User: A helical aspartate faces the antibody's CDR-H3 loop at this site on an MmcQ/YjbR family DNA-binding protein from Actinomycetes.

The target: MDTLIQQQTAARAAELPGAELVHPFGPDADVYKVRGKVFMIQMLVKGEPLVVLKATPADSTTLRTGFAGISPGYHMNKKHWITLHPDCDLGQQLIEDLVTDSYLLVIEHSVPKSRWPVDPHTFGQQHQQDQQHQQDQ

The starting Fv, our first baseline: VH: QITLKESGPTLVKPTQTLTLTCTFSGFSFSESVFIDSWIRQPPGKALEWLALIFVKDVSFNNPSLKSRLTVTKDTSKNQVVLTMTNMDPVDTATYYCARKRLSSYRVYWGQGTLVTVSS VL: DIQMTQSPSSLSTSVGDRVTITCRASQGIDDILAWYQQKPGKAPKLLIYEASNLQSGVASRFSGSGSGTDFTFTISSLQPEDVATYFCQQLANVLYTFGQGTKLEIK

In silico complex, binder last:
């Protein structure tokens, strides 16, 4: 039923601080928000499981040119959103990074700085430092 | 402290191959979150985009130079390498590397390295 | 390829003056255009993204407008530190072509 791409993107989103899953459109779409702002949508369109993520226009152009399985955002602003299709050959690491980067883009440009759950300019560096600190203990 | 440093020869003879290395420091994200580019600027002329890479096997080269350019990325060394074959005096330029995180408008530039092509 | 034609190629004016620089794209690029400042001996600095959005930390005297093929960059009141070359860049297609630049000087 769910494809690997929807499982991978949902698993990454669940790890992101302040990320919340909601269903404003019923059971056919999973909407992930941070501080009330959408950063990921998972949906079925004619039986095809899609993942929609935010990207800058230039990065959307680069990604859509480099990967046949990436298209403009479905039902979203096509300039700032991309769609991942179930048979895209991106690899797990890139898929997870696209989710994280959509989340960080939304935080930086759509969430008031006083409400940021993480610093979008340094997120990831703290996680590596925390892992190294734990290993040193 | 985010830094990018271009390194390689500053003088190259016509027909030789140029290899430039960009070394990144102060970045701790995986290499797959970054889009890395090479750009050049001939003296007194416009910037010219040469190549872009963001994962080992995904890169884009300027089509006017496509057969001459190779860009590779070595995450173990935090490096991106540009190779440009059959250099000519018209290729004399300052060569920049640049890095941006995917889905960010923030771009980090190296200070550039002047490469002169003459006999 | 999308060609970017920038005008004027050079400009000399006085502190406090309004400066206007234009770029024209050879085909429609919506508003997917950036403006850069490049001071001598330094790498370019992003000023404006998506035609009209001021980058964080950039002075409010800089602005941009336009969509489609015709774009304008404005300095509302020229300051001495604004001596630089200014470039537009299209980001609608992978080649990401640059305008030829406008060298700005103070009289």
């Amino acid at each position: 039923m769910d494809t690997l791409i929807q499982q991978q993107t949902a698993a990454r989103a669940a790890e992101l601080p302040g990320a919340e899953l909601v269903h404003p459109f019923g059971p056919d779409a999973d909407v992930y928000k941070v501080r009330g702002k959408v950063f990921m949508i998972q949906m079925l369109v004619k039986g095809e499981p899609l993942v929609v993520l935010k990207a800058t226009p230039a990065d959307s152009t680069t990604l859509r040119t480099g990967f046949a399985g990436i298209s403009p955002g479905y039902h979203m602003n096509k300039k700032h959103w991309i769609t991942l299709h179930p048979d895209c050959d991106l690899g797990q690491q890139l898929i997870e990074d696209l989710v994280t980067d959509s989340y960080l883009l939304v935080i930086e440009h759509s969430v008031p700085k006083s409400r940021w759950p993480v610093d979008p300019h340094t997120f990831g560096q703290q996680h590596q430092q925390d892992q190294q600190h734990q290993q040193d203990q | 402290q985010i830094t990018l440093k271009e390194s390689g020869p500053t003088l190259v003879k016509p027909t030789q191959t140029l290899t430039l290395t960009c070394t990144f420091s102060g970045f701790s994200f995986s290499e797959s979150v970054f889009i890395d580019s090479w750009i050049r600027q001939p003296p007194g002329k416009a910037l010219e985009w040469l190549a872009l890479i963001f994962v080992k096997d995904v890169s884009f080269n300027n089509p006017s130079l496509k057969s001459r350019l190779t860009v590779t990325k070595d995450t173990s060394k935090n490096q991106v390498v540009l190779t440009m074959t059959n250099m000519d005096p018209v290729d004399t330029a300052t060569y920049y590397c640049a890095r941006k995180r995917l889905s960010s408008y923030r771009v980090y530039w190296g200070q550039g390295t002047l490469v002169t092509v003459s006999s | 390829d999308i060609q970017m034609t920038q005008s004027p190629s050079s400009l000399s004016t006085s502190v406090g003056d309004r400066v206007t620089i234009t770029c024209r794209a050879s085909q429609g690029i919506d508003d997917i255009l950036a403006w850069y400042q490049q001071k001598p001996g330094k790498a370019p600095k992003l000023l404006i993204y998506e035609a009209s959005n001021l980058q964080s930390g950039v002075a409010s005297r800089f602005s941009g407008s336009g969509s489609g093929t015709d774009f304008t960059f404005t300095i509302s009141s020229l300051q001495p530190e604004d001596v630089a070359t200014y470039f537009c860049q299209q980001l609608a297609n992978v080649l990401y072509t640059f305008g030829q630049g406008t060298k700005l000087e103070i009289k």

How should I read the comparisons?

Reply: Every structure and every effect on binding comes from computation, not measurement. Numbering is sequential along each chain. Antibody residues carry VH or VL, and unprefixed residues are the target's.

User: Does the variant with VH S28→Y and VL E50→L bind less or more avidly than the baseline?

Reply: About equally, by prediction, so the baseline stays. VH Y28 in CDR-H1 rests against Q125 and Q128, where serine only grazes G124 and Q125. VL L50 keeps P57 but cannot make glutamate's hydrogen bond to H80. Gain and loss may cancel.

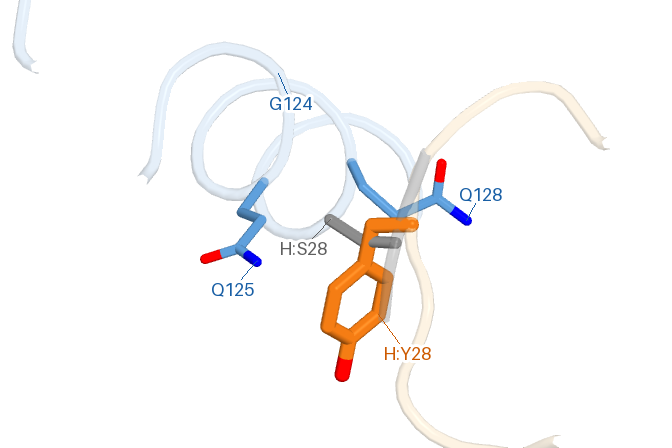
VH S28→Y beside G124, Q125 and Q128, with the old side chain gray, the new one orange and target residues blue. Only one of the repeated predictions is pictured each time, with dashes for its possible hydrogen bonds; the discussion ignores those that don't recur across predictions.

User: Tighter or looser binding after VH S103→G and VL N93→S?

Reply: Neither, really, in the model, and neither edit is kept. VH G103 gives up packing on D101 and L105 but retains the backbone hydrogen bond to D59, which needs no side chain. VL position 93 only brushes T61 either way.

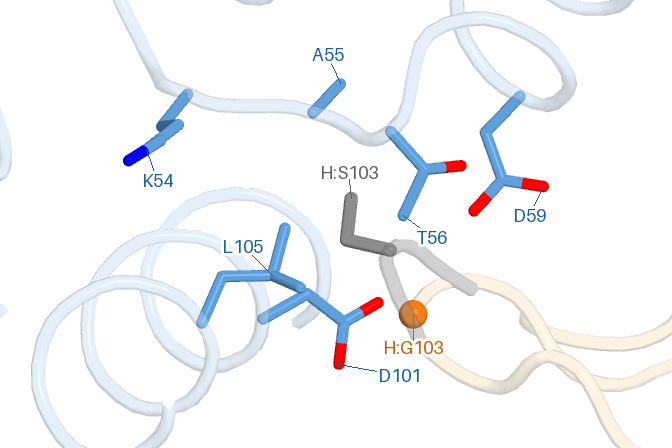
VH S103→G with D59, D101 and L105.

User: True or false: VH F54→I with VH K100→R would outperform the baseline.

Reply: True, it is predicted to bind better, and it becomes the baseline. VH I54 in CDR-H2 keeps T62 while shedding phenylalanine's contacts with L63 and F67. VH R100 preserves the salt bridge to D59. Arginine's broad guanidinium group may suit that carboxylate better, but neither edit is tested alone.

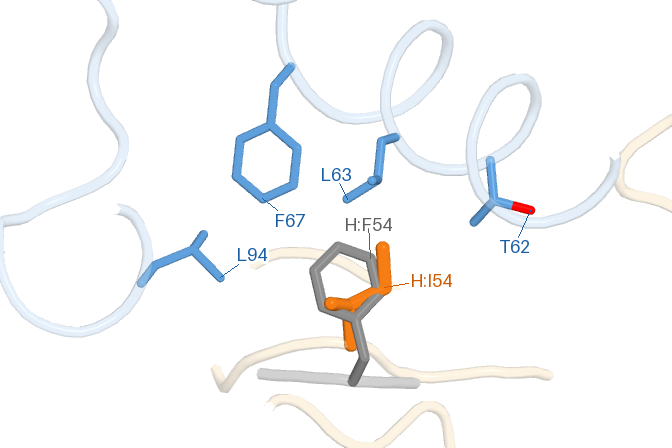
VH F54→I with T62, L63 and F67.

User: Do VH R100→Y and VL V94→S improve binding?

Reply: No, they make predicted binding far worse and are dropped. The uncharged VH Y100 loses the D59 salt bridge and finds no lasting contact, while VL position 94 moves from T65 to T62. The missing charge pair is the likeliest cause, though the serine may contribute.

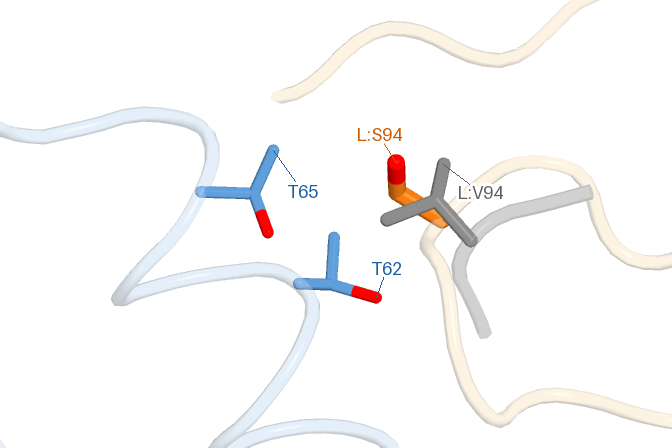
VL V94→S with T62 and T65.

User: Is binding less or more avid with VH F60→Y and VH L102→Y?

Reply: Much less avid, as computed, so the baseline holds. VH Y60 keeps T65 but loses G66. VH L102 lies against D59 and D101, whereas tyrosine meets D59, L63 and L94. A bulky ring with a polar hydroxyl may fit poorly among those leucines, although either edit could be responsible. A new salt bridge from VH R101 to D101 does not rescue the variant.

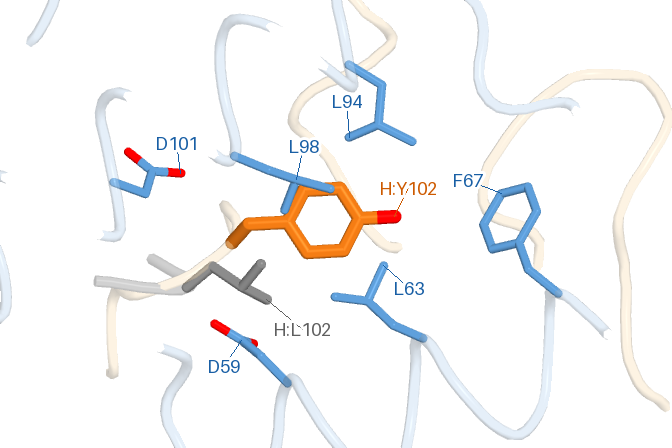
VH L102→Y with D59, L63, L94 and D101.

User: Tighter or looser after VH F29→V and VL Y49→H?

Reply: Neither, the prediction says, and the baseline is unchanged. VH V29 lets go of T122 and Q125, and VL H49, in the framework, lets go of H109. Those aromatic contacts may be dispensable, or offset as VH V33 reaches L98 and VH I54 reaches F67.

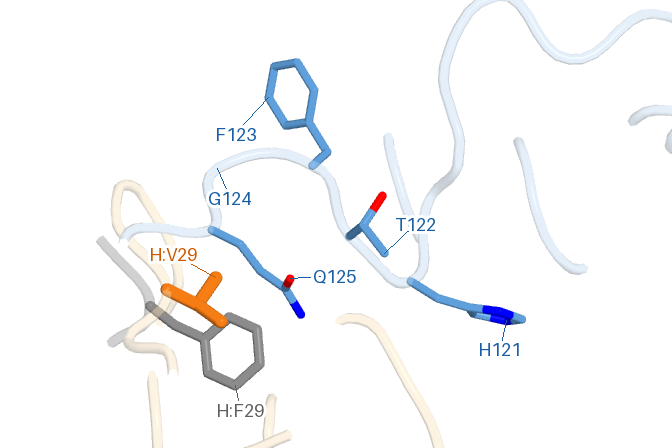
VH F29→V with T122 and Q125.

User: True or false: VH S30→F with VH I35→L would beat the baseline.

Reply: True, modelled binding improves, and both edits carry forward. VH S30 merely skims G124 and H127, while phenylalanine settles against R12, E15, L16, T100 and F123, with a backbone hydrogen bond to R12. VH position 35 stays marginal. The pose shifts too, and the VH S32 backbone bonds to D97, so the gain could reflect burial of the ring, repositioning, or both.

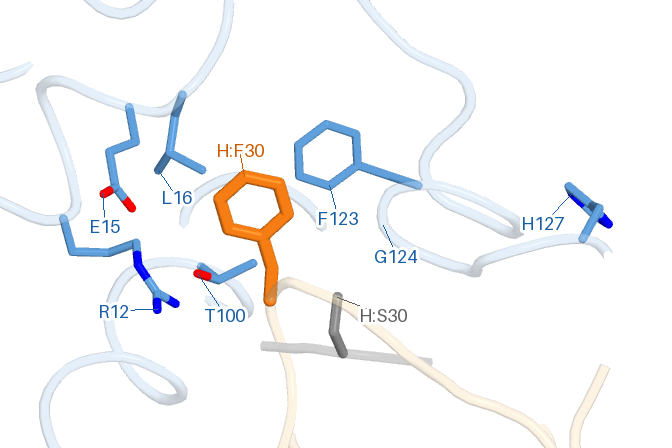
VH S30→F with R12, E15, L16, T100 and F123.

User: Do VH F34→L and VL V94→P improve binding?

Reply: Yes, by prediction, and this variant is the new baseline. VL P94 adds T65 to valine's contact with T62, and proline may stiffen CDR-L3. VH position 34 has no stable target contact before or after, so any effect is probably indirect. The pose shifts again: VH G26 pairs backbones with Q128, VH F27 meets Q125 and H127, and VH F30 leaves R12, L16 and F123.

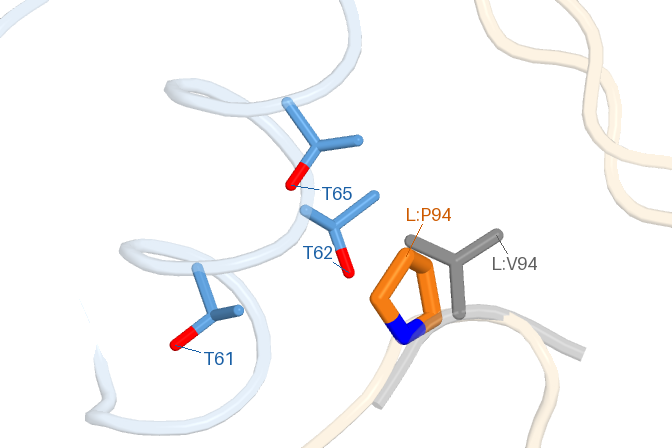
VL V94→P with T61, T62 and T65.

User: Does the variant with VH F30→Q and VL Y49→M bind less or more avidly?

Reply: About equally in the model, so it is set aside. VH Q30 loses Q131 but keeps Q126 and the backbone pairing with G124, suggesting that the main chain matters more than the ring in this pose. VL M49 loses H109, while VH E31 gains a salt bridge to R12.

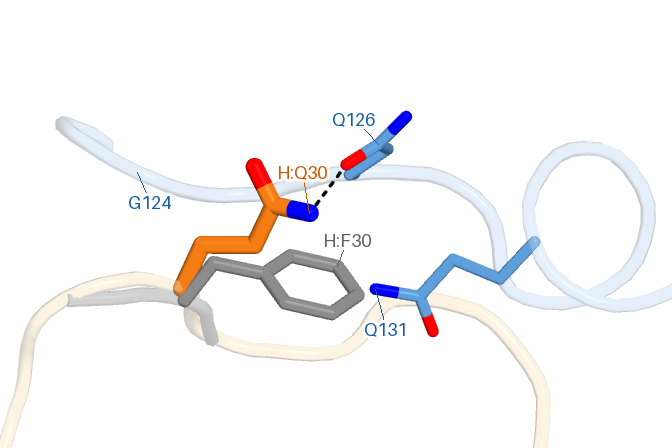
VH F30→Q with G124, Q126 and Q131.

User: Tighter or looser after VH E31→D and VH I54→L?

Reply: Neither, as computed, and the baseline stands. VH D31 keeps its backbone bonds to R12 and T100 and adds a salt bridge to R12, but trades one acidic neighbor, E15, for another, D97. VH L54 touches T62 instead of F67. These look like even exchanges between similar side chains.

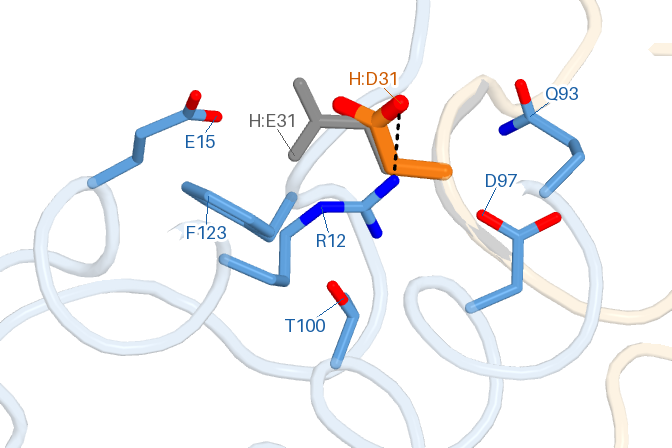
VH E31→D with R12, E15, D97 and T100.

User: True or false: VH E31→N with VH S103→R would outperform the baseline.

Reply: False, it is expected to underperform and is not kept. VH N31 still hydrogen-bonds to R12 but lacks the backbone bonds to R12 and T100. VH R103 gains a salt bridge to D101 and a bond to the P120 backbone, yet loses serine's bond to the T56 backbone. VH G26 also parts from Q128, and VH R101 from F123. The lost hydrogen bonds may outweigh the new charge pair.

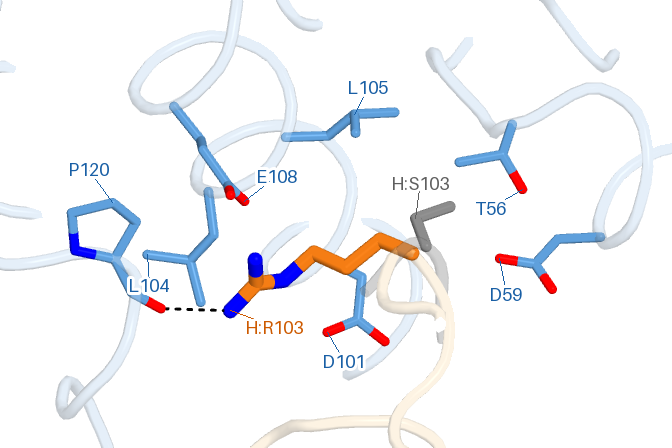
VH S103→R with T56, D59, D101 and P120.

User: Do VH S32→Y and VH S103→Y improve binding?

Reply: No, predicted binding is worse, so both serines stay. VH Y32 exchanges a hydrogen bond to D101 for a backbone bond to D97 and contact with G124. VH Y103 packs more widely and bonds to the backbone of K54 rather than T56. Meanwhile VH G26 loses Q128, and VH F27 loses Q126 and H127. Accommodating the rings may pull CDR-H1 off that strand.

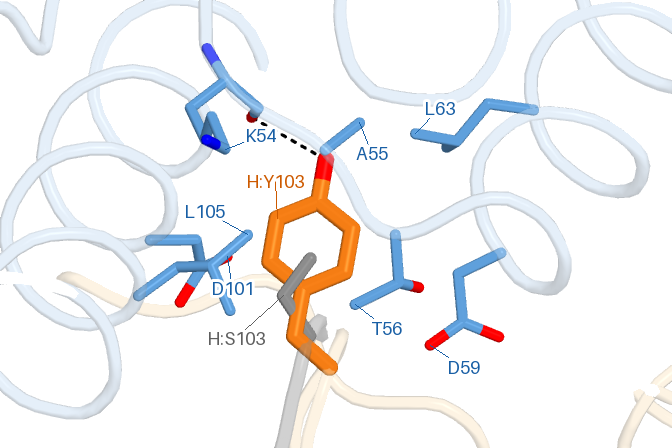
VH S103→Y with K54, T56, D59, D101 and L105.

User: Is binding less or more avid with VH F30→S and VH L102→I?

Reply: About equally avid, by prediction, leaving the baseline in place. VH S30 loses packing on Q126 and Q131 but retains the G124 backbone pairing. VH I102 touches D59, L63 and D101 just as leucine does, consistent with room for either aliphatic shape.

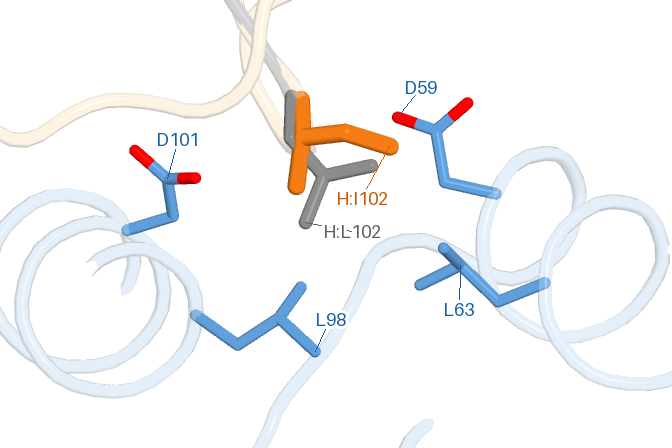
VH L102→I with D59, L63 and D101.

User: Tighter or looser after VH L52→G and VH R101→K?

Reply: Far looser in the model, and both edits are dropped. VH R101 lies against L104 and hydrogen-bonds to the F123 backbone, whereas lysine only grazes P120 and F123. VH L52 hardly reaches T62, but glycine removes a side chain that may support neighboring loops. The pose shifts, and VH G26 and VH F27 lose strand contacts. Either edit could drive this.

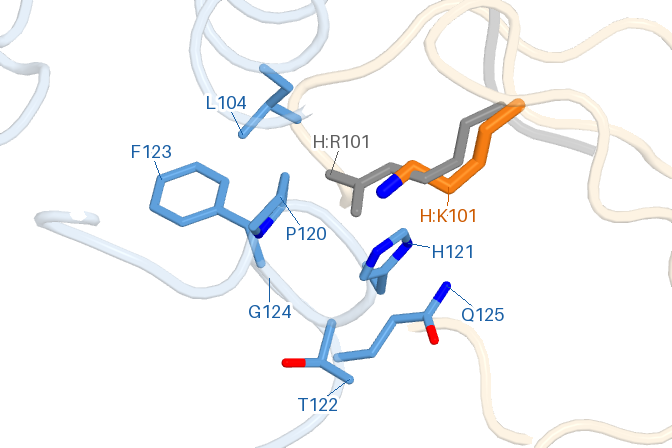
VH R101→K with L104, P120 and F123.

User: Which design comes out best overall?

Reply: The one carrying VH S30→F, VH F34→L, VH I35→L, VH F54→I, VH K100→R and VL V94→P. It is predicted to bind far better than the start, with a confidently modelled interface.

Its sequence: VH: QITLKESGPTLVKPTQTLTLTCTFSGFSFFESVLLDSWIRQPPGKALEWLALIIVKDVSFNNPSLKSRLTVTKDTSKNQVVLTMTNMDPVDTATYYCARRRLSSYRVYWGQGTLVTVSS VL: DIQMTQSPSSLSTSVGDRVTITCRASQGIDDILAWYQQKPGKAPKLLIYEASNLQSGVASRFSGSGSGTDFTFTISSLQPEDVATYFCQQLANPLYTFGQGTKLEIK

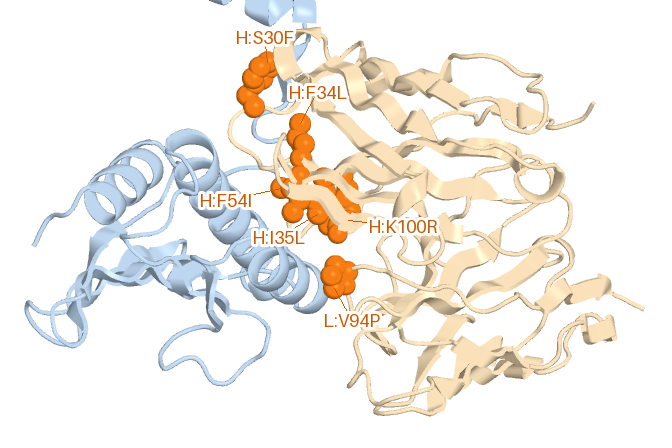
The whole final complex, with the target pale blue, the binder pale orange and side chains that differ from the start as orange spheres.

User: What does this target want from a binder?

Reply: The predictions favor a CDR-H3 fitted around D59: arginine at VH 100 for the salt bridge, arginine at VH 101 reaching the F123 backbone, leucine or isoleucine at VH 102, and a small residue at VH 103. They also favor CDR-H1 backbone pairing along G124 to Q128, with VH S32 bonding to D101 and an acidic residue at VH 31 beside R12. Once that pairing forms, VH 30 tolerates varied side chains. Nonpolar VH I54, VH F60 and VL P94 cover the patch from T62 to F67.

Because the edits come in pairs, the warnings are inferences: avoid removing the positive charge at VH 100, shortening VH 52 and VH 101 together, or adding bulk at VH 32, VH 60, VH 102 or VH 103, even where the larger side chain touches more of the target.